# Shaping a nanobody interface against an ArsR-type protein

The target was an HTH arsR-type domain-containing protein from Pseudomonadota: MTRIPKEKIISASEGLRAIAHEVRLSVLCNLLNGPMCVQELMEATGAAQSNLSQHLAKMRLMGVICNEKRGQQVYYRIANPAFSELVHALQNIYCPEMCKIAVKEG

The starting nanobody, numbered sequentially along its chain, was: QVQLQESGGGLVQAGGSLRLSCAASGTIYYIYVMGWYRQAPGKEREFVATITSGRNTNYADSVKGRFTISRDNAKNTVYLQMNSLKPEDTAVYYCAVLGLESEDDIDYDLYWGQGTQVTVSS

Structure prediction before any mutation:
Amino acid sequence: MTRIPKEKIISASEGLRAIAHEVRLSVLCNLLNGPMCVQELMEATGAAQSNLSQHLAKMRLMGVICNEKRGQQVYYRIANPAFSELVHALQNIYCPEMCKIAVKEG
Amino acid sequence: QVQLQESGGGLVQAGGSLRLSCAASGTIYYIYVMGWYRQAPGKEREFVATITSGRNTNYADSVKGRFTISRDNAKNTVYLQMNSLKPEDTAVYYCAVLGLESEDDIDYDLYWGQGTQVTVSS
């Protein structure tokens, strides 16, 4: 059994740091439903434009989200579906009603 | 205190090339990500390219295939090779760095360079 490569452990740590903030988690939760522009994210998260833009820049630089221009607007989406699964896991831990709706009660 | 020194901007003909560099110095414990944004007059600052400490790269669609980002971890320096330049690439290019000044920090800080002008004439 070989050691896990250090670069992969660092990459995983960087991914966790990318989501470890209430504004960034709120952004990811909203992006689960599809791409959103900055104005839509401001309304959904309640964050001021400058604060949101700083967090979006961090998330974009770390590769957690990506973006595309659609006309004059920039739309953001989750870059890797695995982050969607991670956000769902956090919802299962902290929001059991969402988990109850998504999974049959046993 | 993290300091970013950008260089390599200038005036170039369409179809030409430029290479930007940005060296980070100061009180740095660890740099996770280095990247580039750009801002044209009257427009919002837009993402260009990013490279992680593990050298994973990502590019804006508008520059993919023309720009190449790289970094030298020993020198804490990021480079942006810009080929096949177009007038629409004209902007102030800003170095962006995500890092920790201390081992005890949990959330990293985002540092911006002062910007370097790139002008592409037709």

All structures and binding effects described here were computed, and none was measured.

## CDR2 and the neighboring CDR1

My read on the binder mutation Tyr59→Met was a probable loss in predicted affinity. This CDR2 tyrosine had only grazed target Arg60, and methionine found no stable partner. Elsewhere, binder Val33 lost contact with target Met62, while binder Thr50 and Asn58 lost their hydrogen bonds to the target's Leu61 backbone and Arg60, respectively. The effect therefore seemed indirect, and the starting design remained the parent sequence.

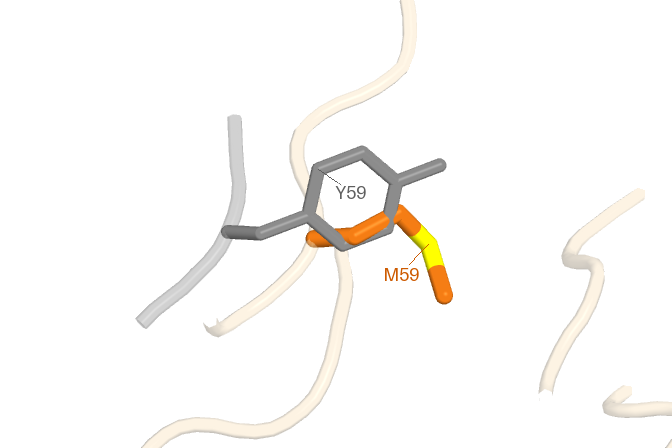
Tyr59→Met, with the old side chain gray and the new one orange; target residues, blue in close-ups, were too distant to appear here. Here and below, any dashes link polar atoms that lie close in one sampled model; some don't hold up in repeat predictions, and the text doesn't count them.

Relative to the parent sequence, Thr50→Ser improved predicted binding. Like threonine, serine at this CDR2 position lay against target Leu61 and hydrogen-bonded to its backbone. Binder Phe47 now reached Leu61 too, although binder Asn58 lost its bond to target Arg60. Removing a methyl group while keeping the hydroxyl may have let the leucine settle more comfortably. Ser50 was carried forward.

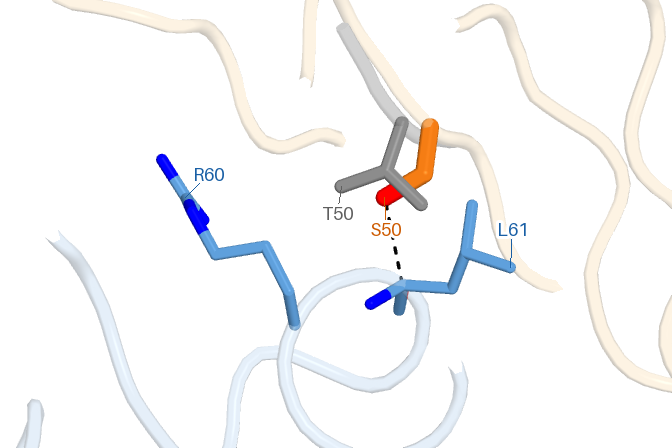
Thr50→Ser beside target Arg60 and Leu61.

The computed verdict on Tyr32→Arg, in CDR1, was that binding worsened. Tyrosine had rested against target Glu14 and Met62, whereas arginine kept only Glu14 and formed no salt bridge with it. Binder Tyr30 also lost its hydrogen bond to Glu14, and a salt bridge gained between binder Glu46 and target Lys69 did not compensate. Placing opposite charges near each other was evidently not enough, and the mutation was dropped.

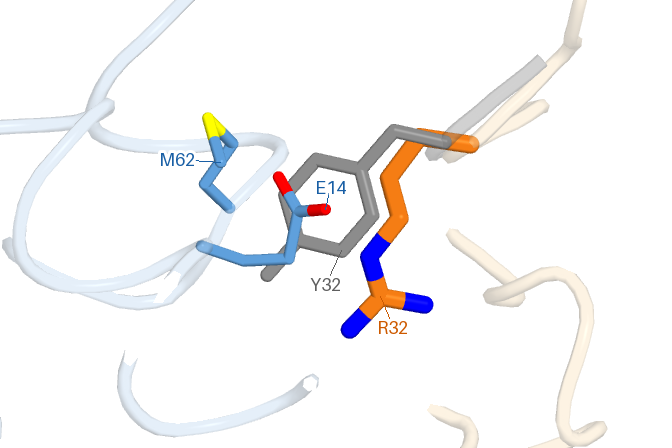
Tyr32→Arg with target Glu14 and Met62.

The mutant combining Gly35→Pro and Tyr59→Leu was predicted to be a far weaker binder than the parent sequence. In CDR1, proline pressed against target Leu61, which glycine had scarcely reached, while Leu59 lost the tyrosine's faint contact with target Arg60. Despite some new contacts from CDR3, binder Val33 parted from target Leu61 and Met62, and binder Phe47 from Arg60. Proline restricts the backbone and may have distorted this face, but its effect could not be separated from that of Leu59. Neither was kept.

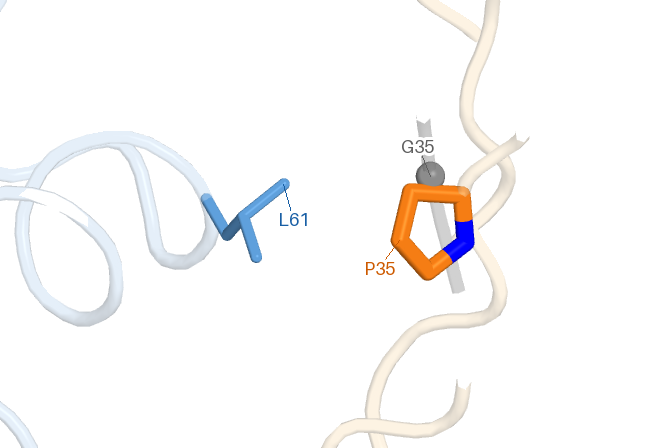
Gly35→Pro next to target Leu61.

## CDR3, its flanks and the target's basic residues

With Asn58→Lys and Asp107→Ser, modelled recognition of the target was far poorer than in the parent sequence. Asp107 in CDR3 had formed salt bridges with target Arg24 and Lys58, and Asn58 in CDR2 had lightly brushed the target from Arg60 to Gly63. The mutant could not be placed reliably on the target, so its contacts were unknown. Removing a negative charge and adding a positive one plausibly suited this basic surface badly, though neither mutation was tested alone. Both were discarded.

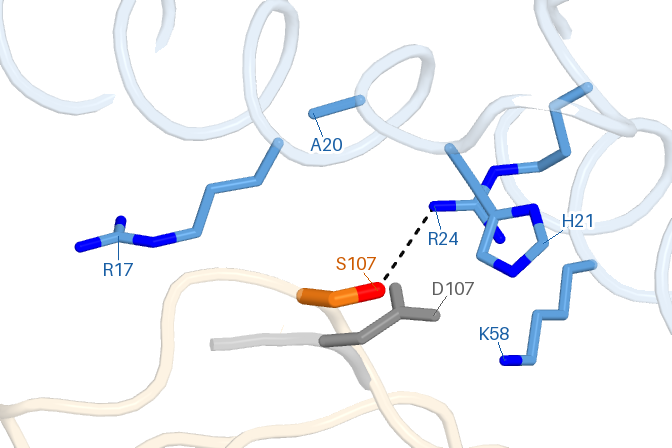
Asp107→Ser with target Arg17, Ala20, His21, Arg24 and Lys58.

I read Tyr32→Phe with Tyr108→Met as a probable gain in predicted affinity. Phe32 stayed against target Glu14 and exchanged Met62 for Arg17. In CDR3, Met108 preserved the tyrosine's contact with target Arg17 and its backbone hydrogen bond to target Lys58, and also reached target Ala18. Binder Leu98 lost contact with target Leu61. A flexible methionine may have fitted near the small alanine better than a ring, but the gain belonged to the pair, and both entered the parent sequence.

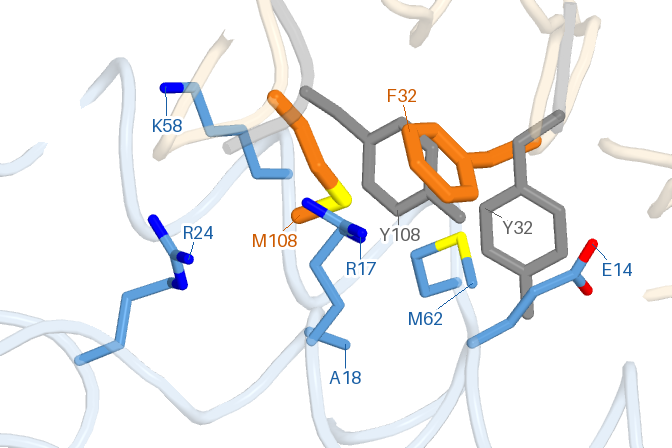
Tyr108→Met and Tyr32→Phe among target Glu14, Arg17, Ala18, Lys58 and Met62.

For Asp105→Lys with Leu110→Phe, both in CDR3, computed binding deteriorated. Position 105 only skimmed target Arg17 with either side chain. Leu110 had touched target Lys58, and phenylalanine extended to Ala57 and Leu61 as well, but binder Tyr37 lost its own hold on Leu61. Either competition for that leucine or the added positive charge could have been responsible. The parent sequence stayed as it was.

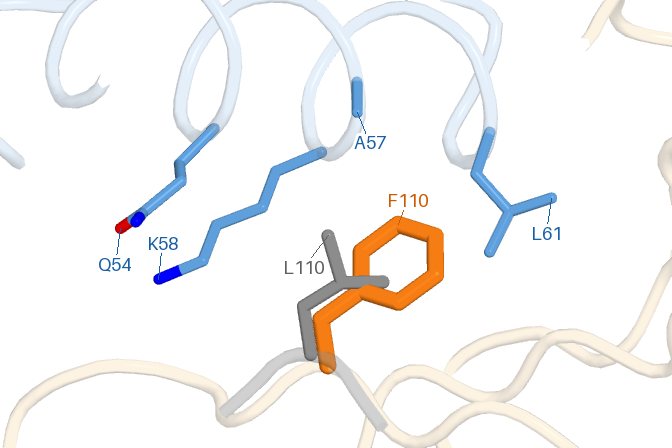
Leu110→Phe with target Gln54, Ala57, Lys58 and Leu61.

The predicted verdict on Met108→Phe alone was weaker binding. The ring retained methionine's contacts and added packing against target Arg24 and Lys58, while binder Leu98 regained target Leu61. These contacts did not explain the loss, although a rigid ring might have fitted less easily than a flexible chain. Met108 was retained.

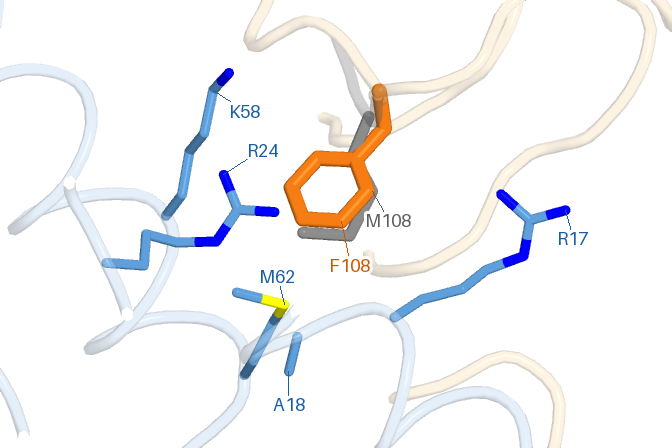
Met108→Phe among target Arg17, Ala18, Arg24, Lys58 and Met62.

The mutant carrying Phe32→Ile and Tyr59→Asp was expected to bind about as well as the parent sequence. Ile32 kept target Glu14 and traded Arg17 for Met62, while binder Leu100 and the backbone of binder Asp105 picked up Arg17. Asp59, like tyrosine, hardly engaged target Arg60. Neither aromatic ring appeared indispensable in this combination, although opposing effects might have cancelled. The pair was not adopted.

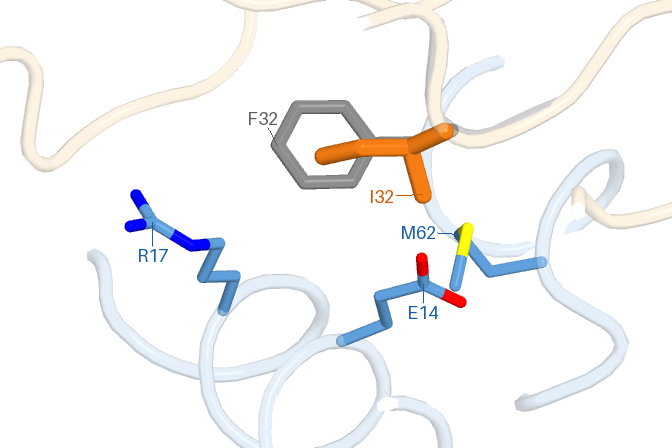
Phe32→Ile with target Glu14, Arg17 and Met62.

In the mutant with Phe32→Tyr and Met108→Phe, predicted recognition was poorer than in the parent sequence. The restored hydroxyl at position 32 added a hydrogen bond to target Arg17, and Phe108 added packing against target Lys58 and Met62. Since Phe108 had already been unfavorable alone, the simplest inference was that the new hydrogen bond failed to rescue it. Both mutations were left behind.

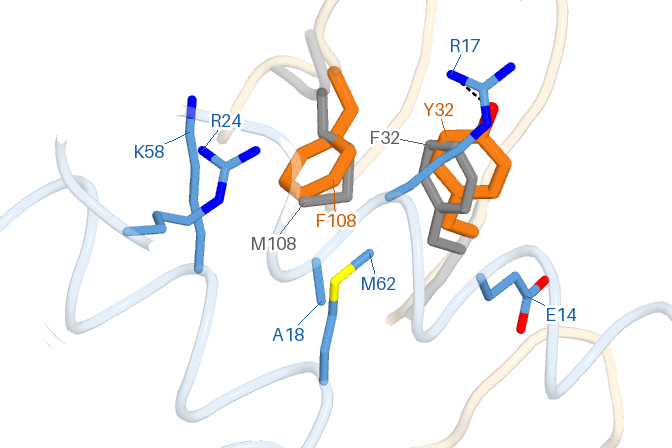
Met108→Phe and Phe32→Tyr with target Glu14, Arg17, Ala18, Lys58 and Met62.

My read on Leu98→Gln with Met108→Phe was a large loss in predicted affinity. Leu98 in CDR3 had lain against target Lys58 and Met62. Glutamine kept Lys58, hydrogen-bonded to its backbone and touched Leu61 instead of Met62, while Phe108 made the same contacts as it had alone. The loss exceeded that of Phe108 by itself, suggesting that a polar amide in this greasy patch cost more than its hydrogen bond returned. Neither mutation was kept.

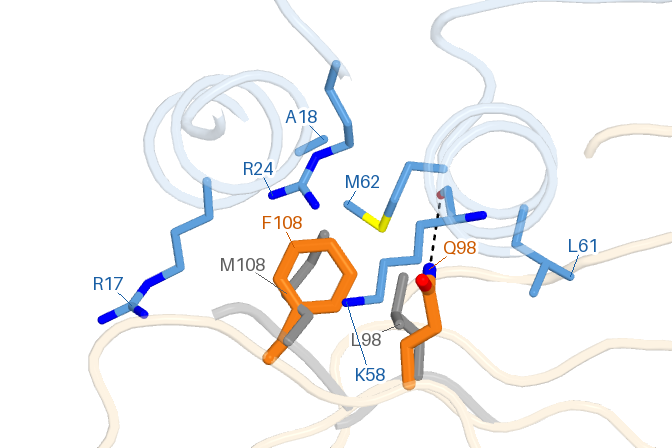
Met108→Phe and Leu98→Gln with target Arg17, Ala18, Arg24, Lys58, Leu61 and Met62.

Relative to the parent sequence, modelled binding deteriorated sharply with Met108→Trp. Tryptophan maintained the contacts with target Arg17 and Ala18 and the backbone bond to target Lys58, and it also reached target Met62. Again the contacts offered no explanation, but the trend from methionine through phenylalanine to tryptophan suggested limited tolerance for rigid bulk. Methionine stayed.

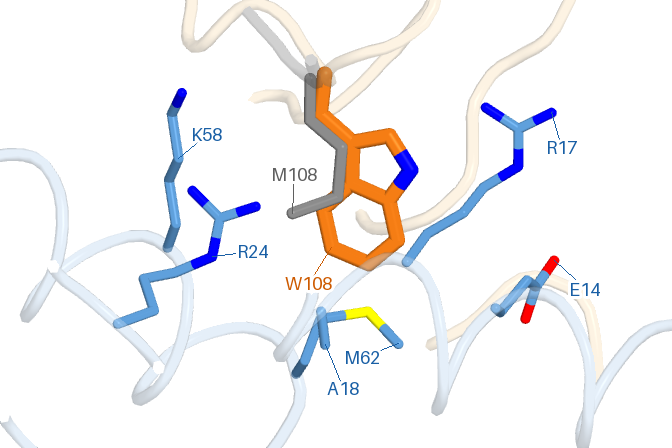
Met108→Trp among target Glu14, Arg17, Ala18, Arg24, Lys58 and Met62.

## Around target Arg60 and Leu61

The computed verdict on Ser50→Glu was much weaker binding. Serine had nestled against target Leu61 and bonded to its backbone, whereas glutamate made only marginal contact. Binder Phe47 and Ala96 also lost Leu61, and binder Val33 lost target Met62, despite gains along CDR3. With serine favored over both threonine and glutamate, this site appeared to suit a small, neutral hydrogen-bonding group. Ser50 remained.

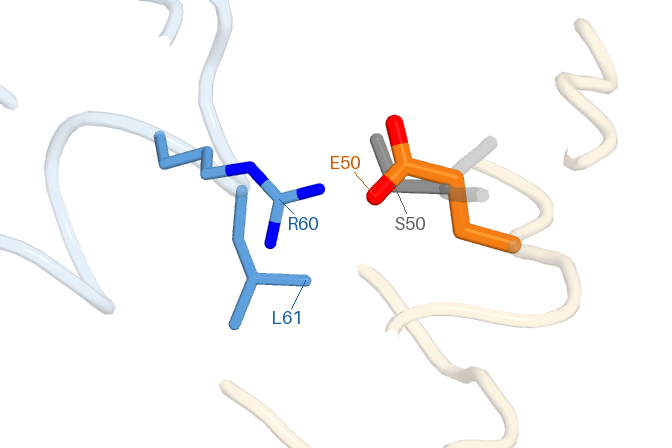
Ser50→Glu beside target Arg60 and Leu61.

The mutant with Asn58→Asp and Met108→Tyr was predicted to bind far more weakly than the parent sequence. Binder Asp58 turned a glancing contact into a salt bridge with target Arg60. Tyr108 gave up target Ala18, reached Glu14 and Met62, and hydrogen-bonded to the Glu14 backbone. Meanwhile, binder Ser50 lost both its packing and its bond with target Leu61. That loss, or the return of a ring at 108, may have outweighed the new polar contacts. The pair was rejected, leaving the separate effect of Asp58 unknown.

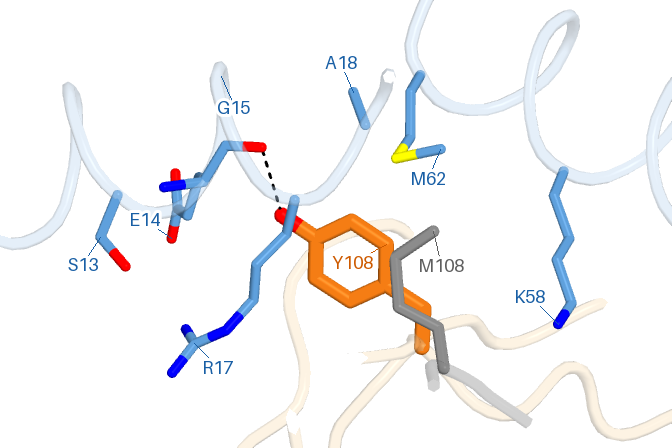
Met108→Tyr with target Glu14, Arg17, Ala18, Lys58 and Met62.

## CDR1 and CDR2 near target Glu14

With Val33→Ala and Ser53→Asn, predicted recognition improved over the parent sequence. In CDR1, the smaller Ala33 kept target Leu61 but released Met62, which binder Thr52 now contacted. In CDR2, Asn53 preserved serine's hydrogen bond to target Glu14 and added packing against it. Shortening one side chain and lengthening another may have seated the loops better, though neither could be credited alone. Both were carried forward.

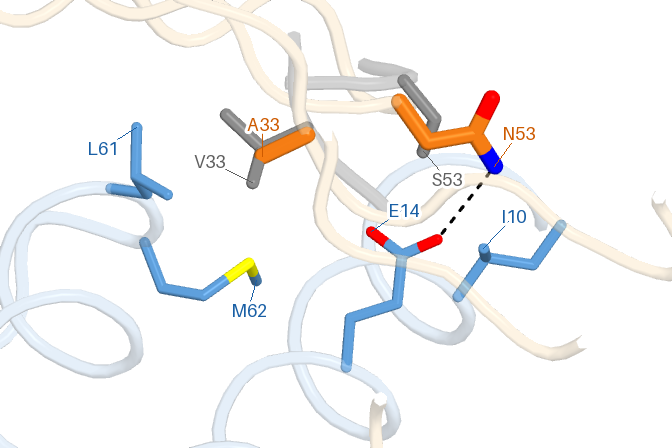
Val33→Ala and Ser53→Asn with target Ile10, Glu14, Leu61 and Met62.

I read Gly54→Ser with Arg55→Lys, both in CDR2, as probably making no real difference to predicted affinity. Gly54 had sat at the fringe of target Glu7, Ser11 and Glu14. Serine formed a hydrogen bond to Glu14, but binder Asn53 lost its packing there, perhaps an even exchange. Position 55 had no lasting target contact with either side chain. The parent sequence was unchanged.

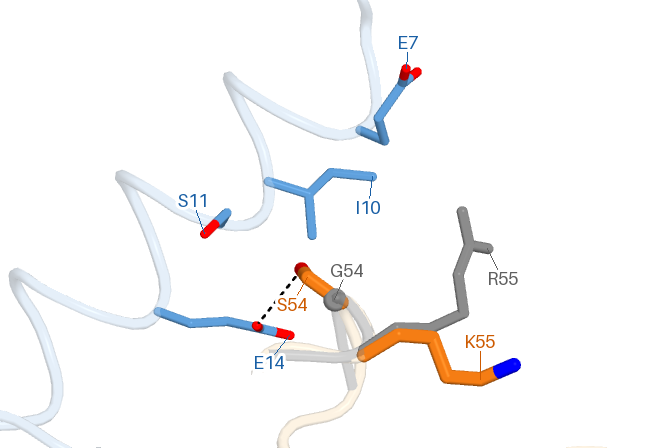
Gly54→Ser and Arg55→Lys with target Glu7, Ile10, Ser11 and Glu14.

## The whole interface

The best design carried Tyr32→Phe, Val33→Ala, Thr50→Ser, Ser53→Asn and Tyr108→Met. Its interface was modelled with confidence, and it was predicted to bind far better than the starting nanobody.

Its sequence was: QVQLQESGGGLVQAGGSLRLSCAASGTIYYIFAMGWYRQAPGKEREFVASITNGRNTNYADSVKGRFTISRDNAKNTVYLQMNSLKPEDTAVYYCAVLGLESEDDIDMDLYWGQGTQVTVSS

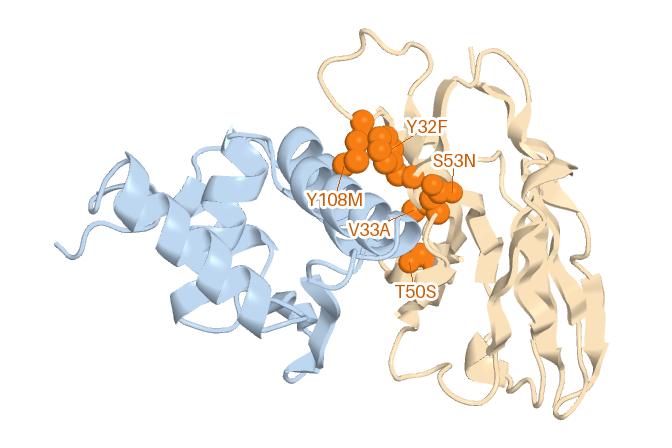
The final complex, with the target pale blue, the binder pale orange and the side chains that differed from the start as orange spheres.

The predictions favored a close, largely nonpolar fit around target Leu61 and Met62. Binder Ala33, Tyr37, Phe47 and Ala96 surrounded the leucine, a small Ser50 bonded to its backbone, and Thr52 and a hydrophobic Leu98 covered the methionine. Target Glu14 was served by neutral hydrogen-bond donors, binder Tyr30 and Asn53, with nonpolar Phe32 alongside. On the basic patch, the favored design paired an acidic binder Asp107 with target Arg24 and Lys58, and laid a flexible binder Met108 against target Arg17, Ala18 and Lys58.

In the binder, the predictions disfavored aromatic replacements for Met108, glutamate at 50, arginine at 32 and methionine at 59. With less certainty, because the mutations came in pairs, they also argued against proline at 35, glutamine at 98 and a more positive charge facing the basic residues. Added contacts often accompanied weaker predicted binding, so a new interaction had to be weighed against whatever it disturbed, especially around target Leu61.